A leucine in a loop of the target, a DUF488 domain-containing protein from Betaproteobacteria, stands out as a hydrophobic landmark in a site made largely of polar and charged residues.

The target sequence is: MSTVYTIGFTRKPAATFFGMLKQAGVKTVIDTRVNNISQLAGFSKREDLRYFLEAICNIDYVESKGLAPEKNILKRYQQKELTWEAYAAEYTNGLVRKNAERLVDQAIVDQGCLLCSEHFPHHCHRRLAAEYLQAHWGKTFEIRHLVDLE

The starting design, a 73-residue minibinder, is: MKNFTKKQKALLKVAAKMLGLEEPSEEMMERLKGLSLSEIVDSILEDFEEMDYGYLDELREELEEAIKEAENQ

In silico complex, binder last:
Amino acid sequence: MSTVYTIGFTRKPAATFFGMLKQAGVKTVIDTRVNNISQLAGFSKREDLRYFLEAICNIDYVESKGLAPEKNILKRYQQKELTWEAYAAEYTNGLVRKNAERLVDQAIVDQGCLLCSEHFPHHCHRRLAAEYLQAHWGKTFEIRHLVDLE
Amino acid sequence: MKNFTKKQKALLKVAAKMLGLEEPSEEMMERLKGLSLSEIVDSILEDFEEMDYGYLDELREELEEAIKEAENQ
């Protein structure tokens, strides 16, 4: 049984974010963000995040530019030129074109966690990436979205 | 936050909350000092520009509400 997790870093305290990863048994955070060097800083800035994941949780950090959205389709979506459905199709077609399942190590994705910004997965590329990988690696590869308890 | 007006401080607190912080970080304050209200709003929104636009619209409203609330104090 293999599991890929997903998580977003916004709108939750840092203690909650790291606690959720640790409690789930995540081994590696896989950063799928286009921009991971935020100018405003916080625990999510790439260099700080890598340090905190190692120091607090003993969790590895890697980047996957292959799972990041392409900037041009993301920009069109943010300018409201694409519906979510059109954007999701374009993002997924991009994964197909680049054979994204061959750009990531399945051993790292197993008990790995796809990271993006949004606090919920339903309008986030992290869900689409997880579903894409599951479609290629089989039904025994489960997806688990880590979200705050309400 | 010596170098910020009441309205500017309100914007920084919204940004801090987005990043899981109780207070604005020193790096955040250094990056935003000397900027106008509109420049701070733009800088904050730009930092999260890859998010779904529904979530960005909510953040924009929260920033605007923070300014109005600070204005009435």

All structures and shifts in binding described here are computed, not measured.

That leucine is target Leu40, initially surrounded by binder Leu19, Met28, Leu32, Ile44 and Asp47. Binder Met18 and Glu62 engage target Arg11, while the binder loop between helices 3 and 4 lies against target Tyr77, Gln78 and Glu118.

The first variant puts glutamate in place of Arg31, in binder helix 2, and is about as likely to bind as the start, by the model. Both side chains rest against target Gln39. That partner is uncharged, which may be why reversing the charge matters so little. The starting design remains the running best.

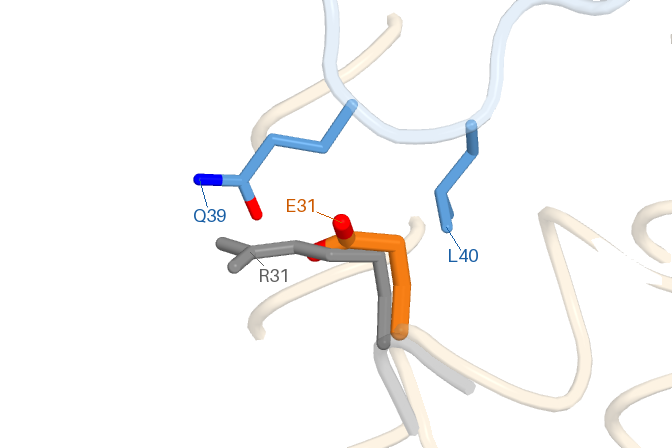
Glutamate in place of binder Arg31 near target Gln39 and Leu40, with the old side chain gray, the new one orange and target residues blue. Dashes in these pictures mark polar contacts in a single prediction; the discussion ignores those that don't recur across predictions.

Aspartate in place of Glu49 in binder helix 3, together with arginine in place of Glu58 in helix 4, is inferior by the score. The original glutamates only graze target Gln78 and Arg11, respectively, and the variant cannot be placed reliably on the target. An arginine near Arg11 might be repelled, but neither change is tested alone, and both are dropped.

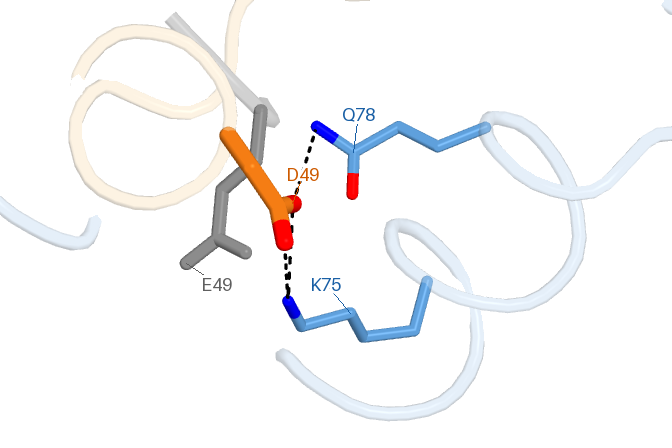
Aspartate in place of binder Glu49, with target Lys75 and Gln78.

With histidine in place of Tyr55, in the loop after helix 3, the binder is more likely to bind, by the model. Tyrosine lies against target Glu118 and His119 and hydrogen bonds to His122, whereas histidine sits against Glu118 and His123. The pose shifts as well: binder Glu49 gains a salt bridge to target Lys75, binder Met51 reaches target Phe9 and Ala41, and helix 2 gives up contacts with target Gln39, Ala41 and Lys45. The smaller ring may let the binder settle differently. This becomes the running best.

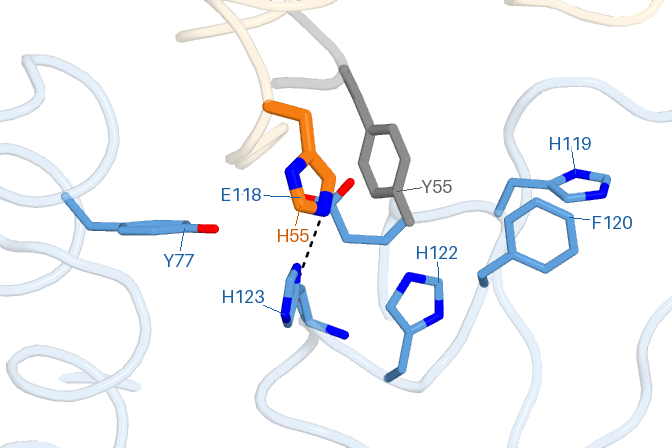
Histidine in place of binder Tyr55, among target Glu118, His119, His122 and His123.

Serine in place of Asp52, in the same binder loop, is far inferior by the score. In the running best, the aspartate hydrogen bonds to the backbone of target Val34 and Asn35 and to the Asn35 side chain, while touching Arg33 and Leu74. The variant has no dependable pose. A short, neutral hydroxyl probably cannot replace a carboxylate that accepts several hydrogen bonds at once, and Asp52 stays.

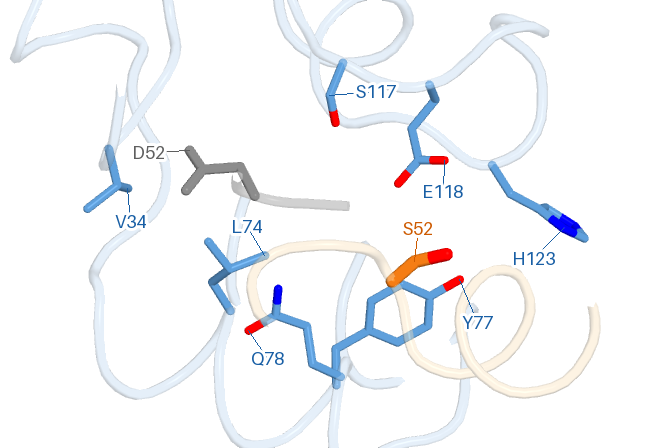
Serine in place of binder Asp52, overlaid on the earlier design's pose, with target Val34, Leu74 and Ser117.

Arginine in place of His55 leaves the binder far less likely to bind, by the model. Histidine fits against target Glu118 and His123, but with arginine no convincing arrangement emerges. Although a positive charge looks attractive beside a glutamate, the long, flexible side chain seems to suit this spot less than a compact ring does.

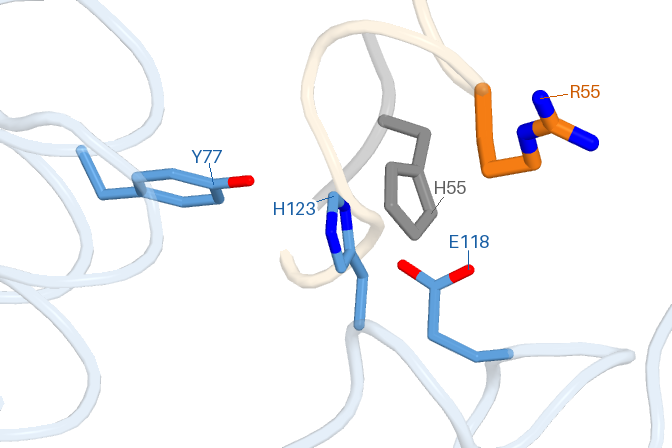
Arginine in place of binder His55, with target Tyr77, Glu118 and His123.

Glutamine in place of Asp47, in binder helix 3, comes out about level by the score. It keeps the contact with target Leu40 and adds a hydrogen bond to target Ser38. A surface hydrogen bond competes with water, which could explain the lack of gain. The change is not kept.

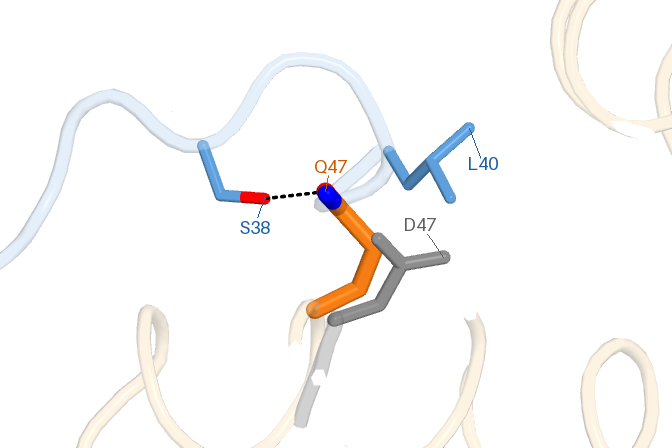
Glutamine in place of binder Asp47, beside target Ser38 and Leu40.

A variant with phenylalanine in place of Leu19, in binder helix 1, is less likely to bind, by the model. Leucine touches target Ala41 in the running best, and the aromatic ring reaches both Ala41 and Leu40. Contacts also appear with target Ser38 and Gln39, but binder Met18 loses its packing against target Thr10 and Arg11, and binder Met51 leaves target Ala41. The extra bulk apparently displaces useful neighbours.

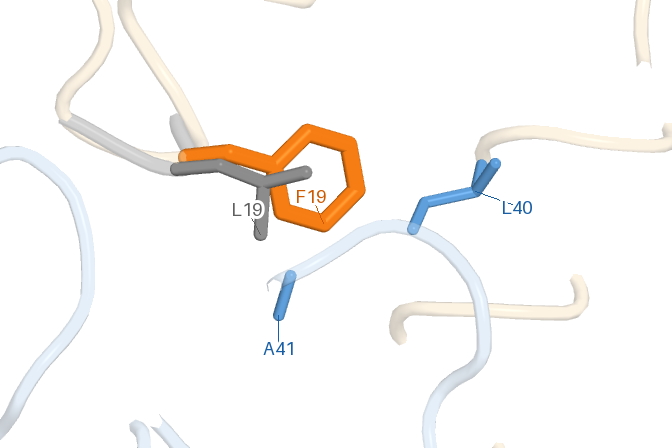
Phenylalanine in place of binder Leu19, beside target Leu40 and Ala41.

In binder helix 4, glutamine in place of Glu62 is inferior by the score. The salt bridge to target Arg11 becomes a hydrogen bond. Since the two side chains are nearly the same size, the missing negative charge is the likely cause.

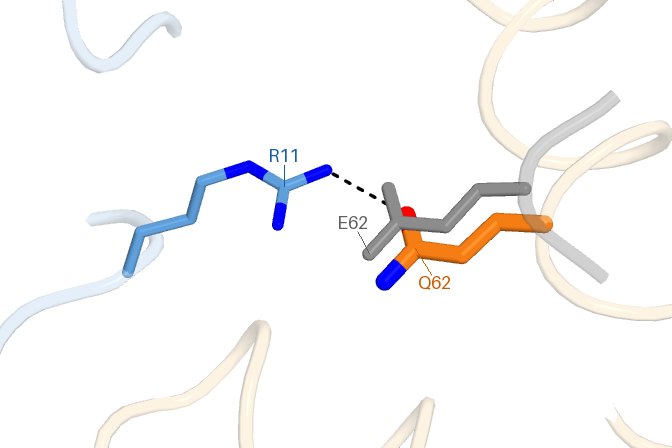
Glutamine in place of binder Glu62, with target Arg11.

Putting glutamate in place of Leu56, at the start of binder helix 4, makes the design less likely to bind, by the model. Leucine leans on target Gln78, which glutamate hardly reaches, and a new contact between binder Phe48 and target Thr10 does not compensate. Nonpolar packing seems more useful here than a carboxylate that prefers water.

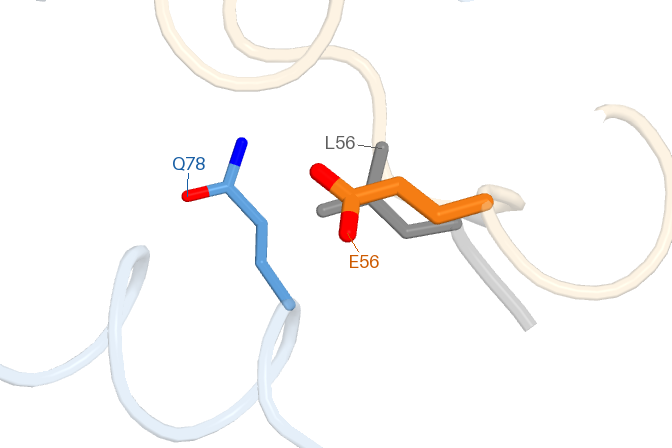
Glutamate in place of binder Leu56, with target Gln78.

Glutamine in place of His55 in the binder loop is inferior by the score. Where histidine meets target Glu118 and His123, this variant yields no trustworthy placement. Glutamine can mimic some of histidine's hydrogen bonding, so the result suggests that the small, flat ring itself matters.

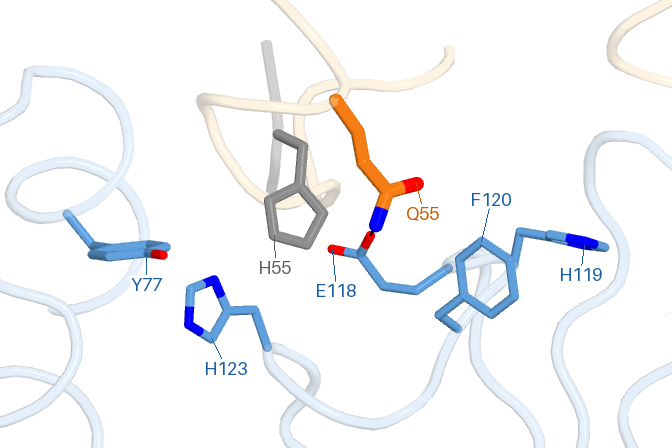
Glutamine in place of binder His55, among target Tyr77, Glu118, His119 and His123.

With alanine in place of Glu62, the binder is less likely to bind, by the model. The salt bridge to target Arg11 disappears and alanine makes no lasting contact. Binder Met18 also slips off target Thr10, and binder His55 off target Glu118. Like the glutamine result at position 62, this points to the value of the charge pair.

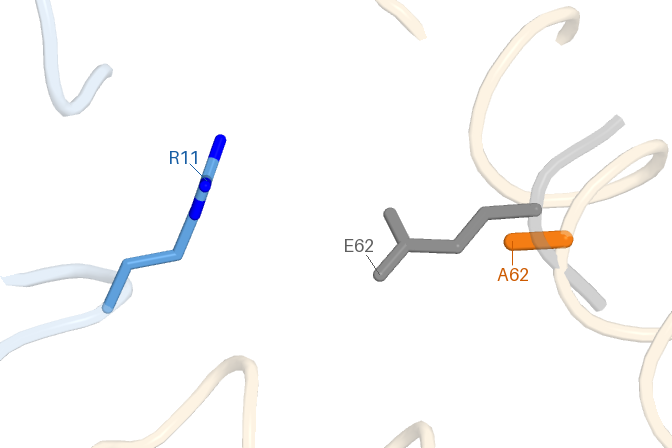
Alanine in place of binder Glu62, with target Arg11.

Leucine in place of Asp57, in binder helix 4, is far inferior by the score. The aspartate lies against target Lys80, with which it forms a salt bridge in the starting design, and the leucine variant's position on the target is uncertain. Removing an acid beside that lysine plausibly costs electrostatic attraction, though the modest contact does not fully explain so large a drop.

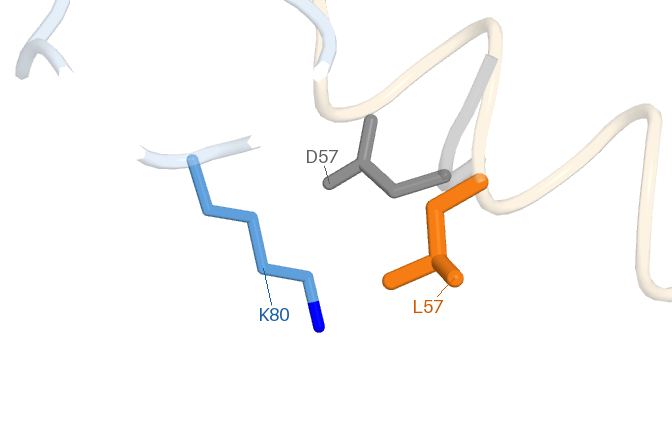
Leucine in place of binder Asp57, with target Lys80.

The next variant carries asparagine in place of Thr5 and serine in place of Gly54, both in binder loops, and is more likely to bind, by the model. Position 5 has no consistent contact before or after. Serine keeps glycine's backbone hydrogen bond to target Glu118, adds another through its hydroxyl and touches target Tyr77. That makes it a plausible contributor, although the changes are not separated. Both enter the running best.

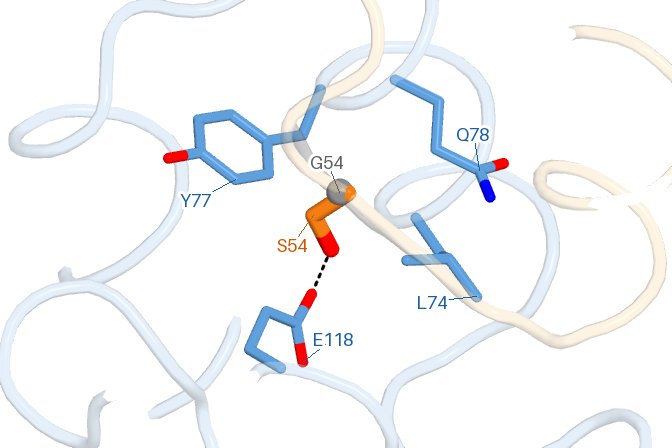
Serine in place of binder Gly54, among target Leu74, Tyr77, Gln78 and Glu118.

Alanine in place of Glu27, in binder helix 2, is roughly equivalent by the score. The glutamate by now only brushes target Gln39, and alanine has no regular partner, so there appears to be little to lose. Glu27 stays.

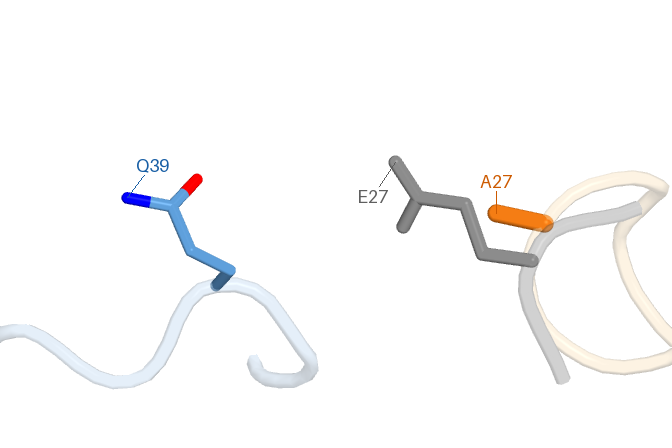
Alanine in place of binder Glu27, with target Gln39.

Tyrosine in place of Leu32, also in binder helix 2, is superior by the score and is carried forward. Leucine no longer makes a persistent contact, and tyrosine just skims target Leu40. Elsewhere, binder Glu50 gains hydrogen bonds to target Asn35, while binder Asp52 loses some of its contact with that residue. The benefit may be indirect, as the tyrosine's own contact hardly accounts for it.

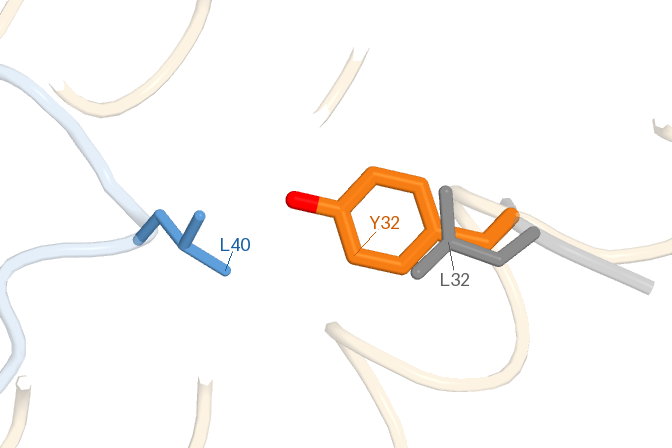
Tyrosine in place of binder Leu32, with target Leu40.

Combining valine in place of Leu19 with alanine in place of Ser43, in binder helices 1 and 3, gives a design that is more likely to bind, by the model. Leucine at this stage touches target Leu40, whereas valine rests on Ala41, and position 43 has no stable contact either way. Binder Tyr53 gains packing against target Thr10 and a hydrogen bond to target Arg11. A backbone hydrogen bond to target Ser117 passes from binder Met51 to Asp52, and binder Glu50 loses a bond to target Asn35. A benefit from less bulk at position 19 would agree with the phenylalanine result, but alanine may also help by stabilizing its helix. Both changes are kept.

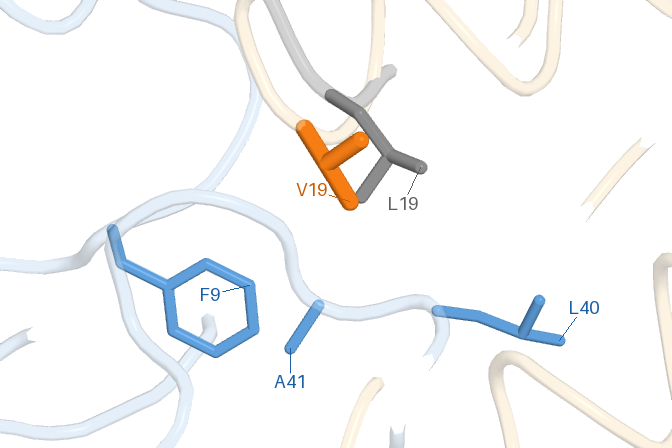
Valine in place of binder Leu19, near target Phe9, Leu40 and Ala41.

Tyrosine in place of Met18 in binder helix 1, paired with glycine in place of Ser54 in the loop, is far inferior by the score. Tyrosine keeps methionine's backbone hydrogen bond and packing with target Arg11 but loses Thr10. Glycine gives up the side-chain bond to target Glu118 and the contact with Tyr77. Target Arg11 also loses its bonds to binder Tyr53 and Glu62, and new contacts from binder Asp52 and His55 do not make up the difference. Either change, or both, could be responsible.

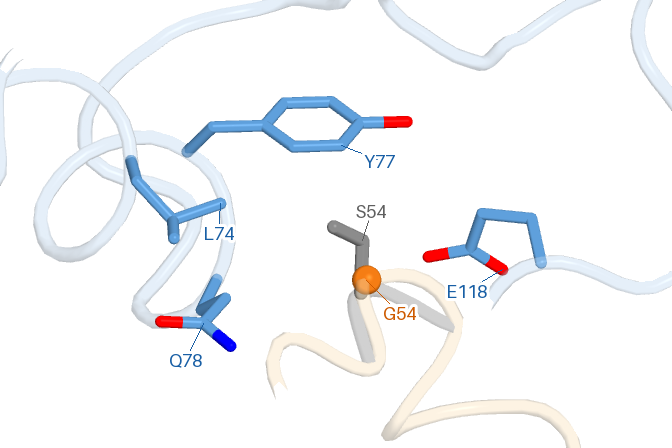
Glycine in place of binder Ser54, among target Leu74, Tyr77, Gln78 and Glu118.

With leucine in place of Glu49, in helix 3, the binder is about as likely to bind as the running best, by the model. The hydrogen bond to target Gln79 goes, but the packing and backbone hydrogen bond with target Gln78 remain, while target Asn35 trades a bond from binder Glu50 for contacts with binder Asp52. The charge at position 49 seems dispensable in this design. The change is not adopted.

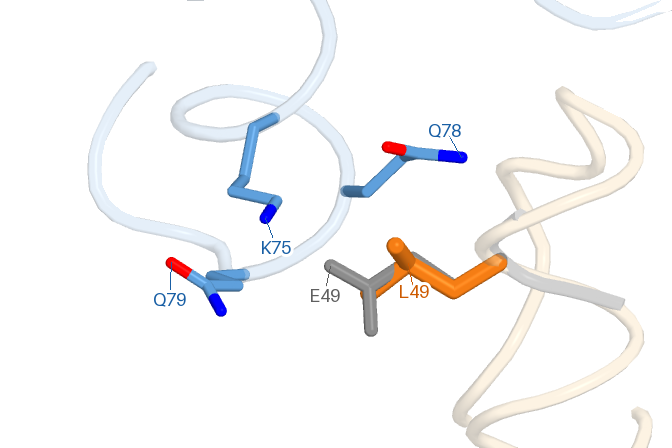
Leucine in place of binder Glu49, near target Lys75, Gln78 and Gln79.

The best design overall carries Asn5, Val19, Tyr32, Ala43, Ser54 and His55. It is far more likely to bind than the start, by the model, and its interface is predicted with confidence.

Its sequence is: MKNFNKKQKALLKVAAKMVGLEEPSEEMMERYKGLSLSEIVDAILEDFEEMDYSHLDELREELEEAIKEAENQ

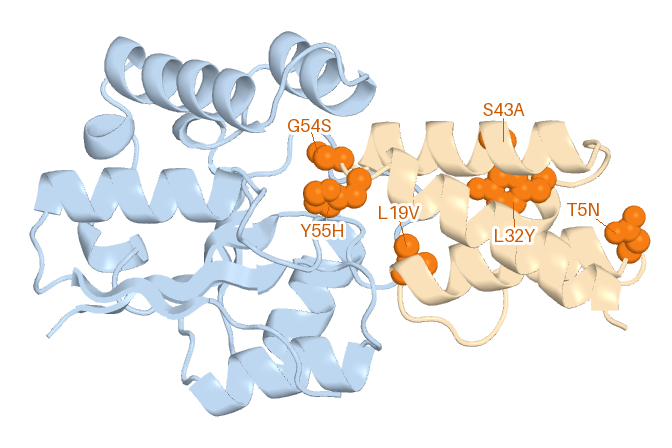
The whole final complex, with the target pale blue, the binder pale orange and side chains that differ from the start as orange spheres.

For this target, the predictions favor a closely fitted binder loop at positions 52 to 55. That means aspartate at 52 to bond with the backbone of target Val34 and Asn35, and histidine at 55 in preference to tyrosine, glutamine or arginine, even though it shows no steady contact in the final complex. Between them, binder Tyr53, which is never varied, reaches target Thr10 and Arg11. Binder Ser54 offers a small hydroxyl to target Glu118, with support only from paired changes.

Around that loop, the predictions favor acids at binder positions 57 and 62, near target Lys80 and Arg11, and leucine at 56 against target Gln78. The best design also keeps binder Met18 on target Thr10 and Arg11, and covers the target's Leu40 and Ala41 patch with nonpolar side chains, binder Met51 and a compact Val19. Binder positions 27, 31 and 47 tolerate the changes tried, and 49 accepts leucine. The changes to avoid, by these predictions, are removing the acids at binder positions 52, 57 and 62, putting an acid at 56, and crowding position 19 with an aromatic ring.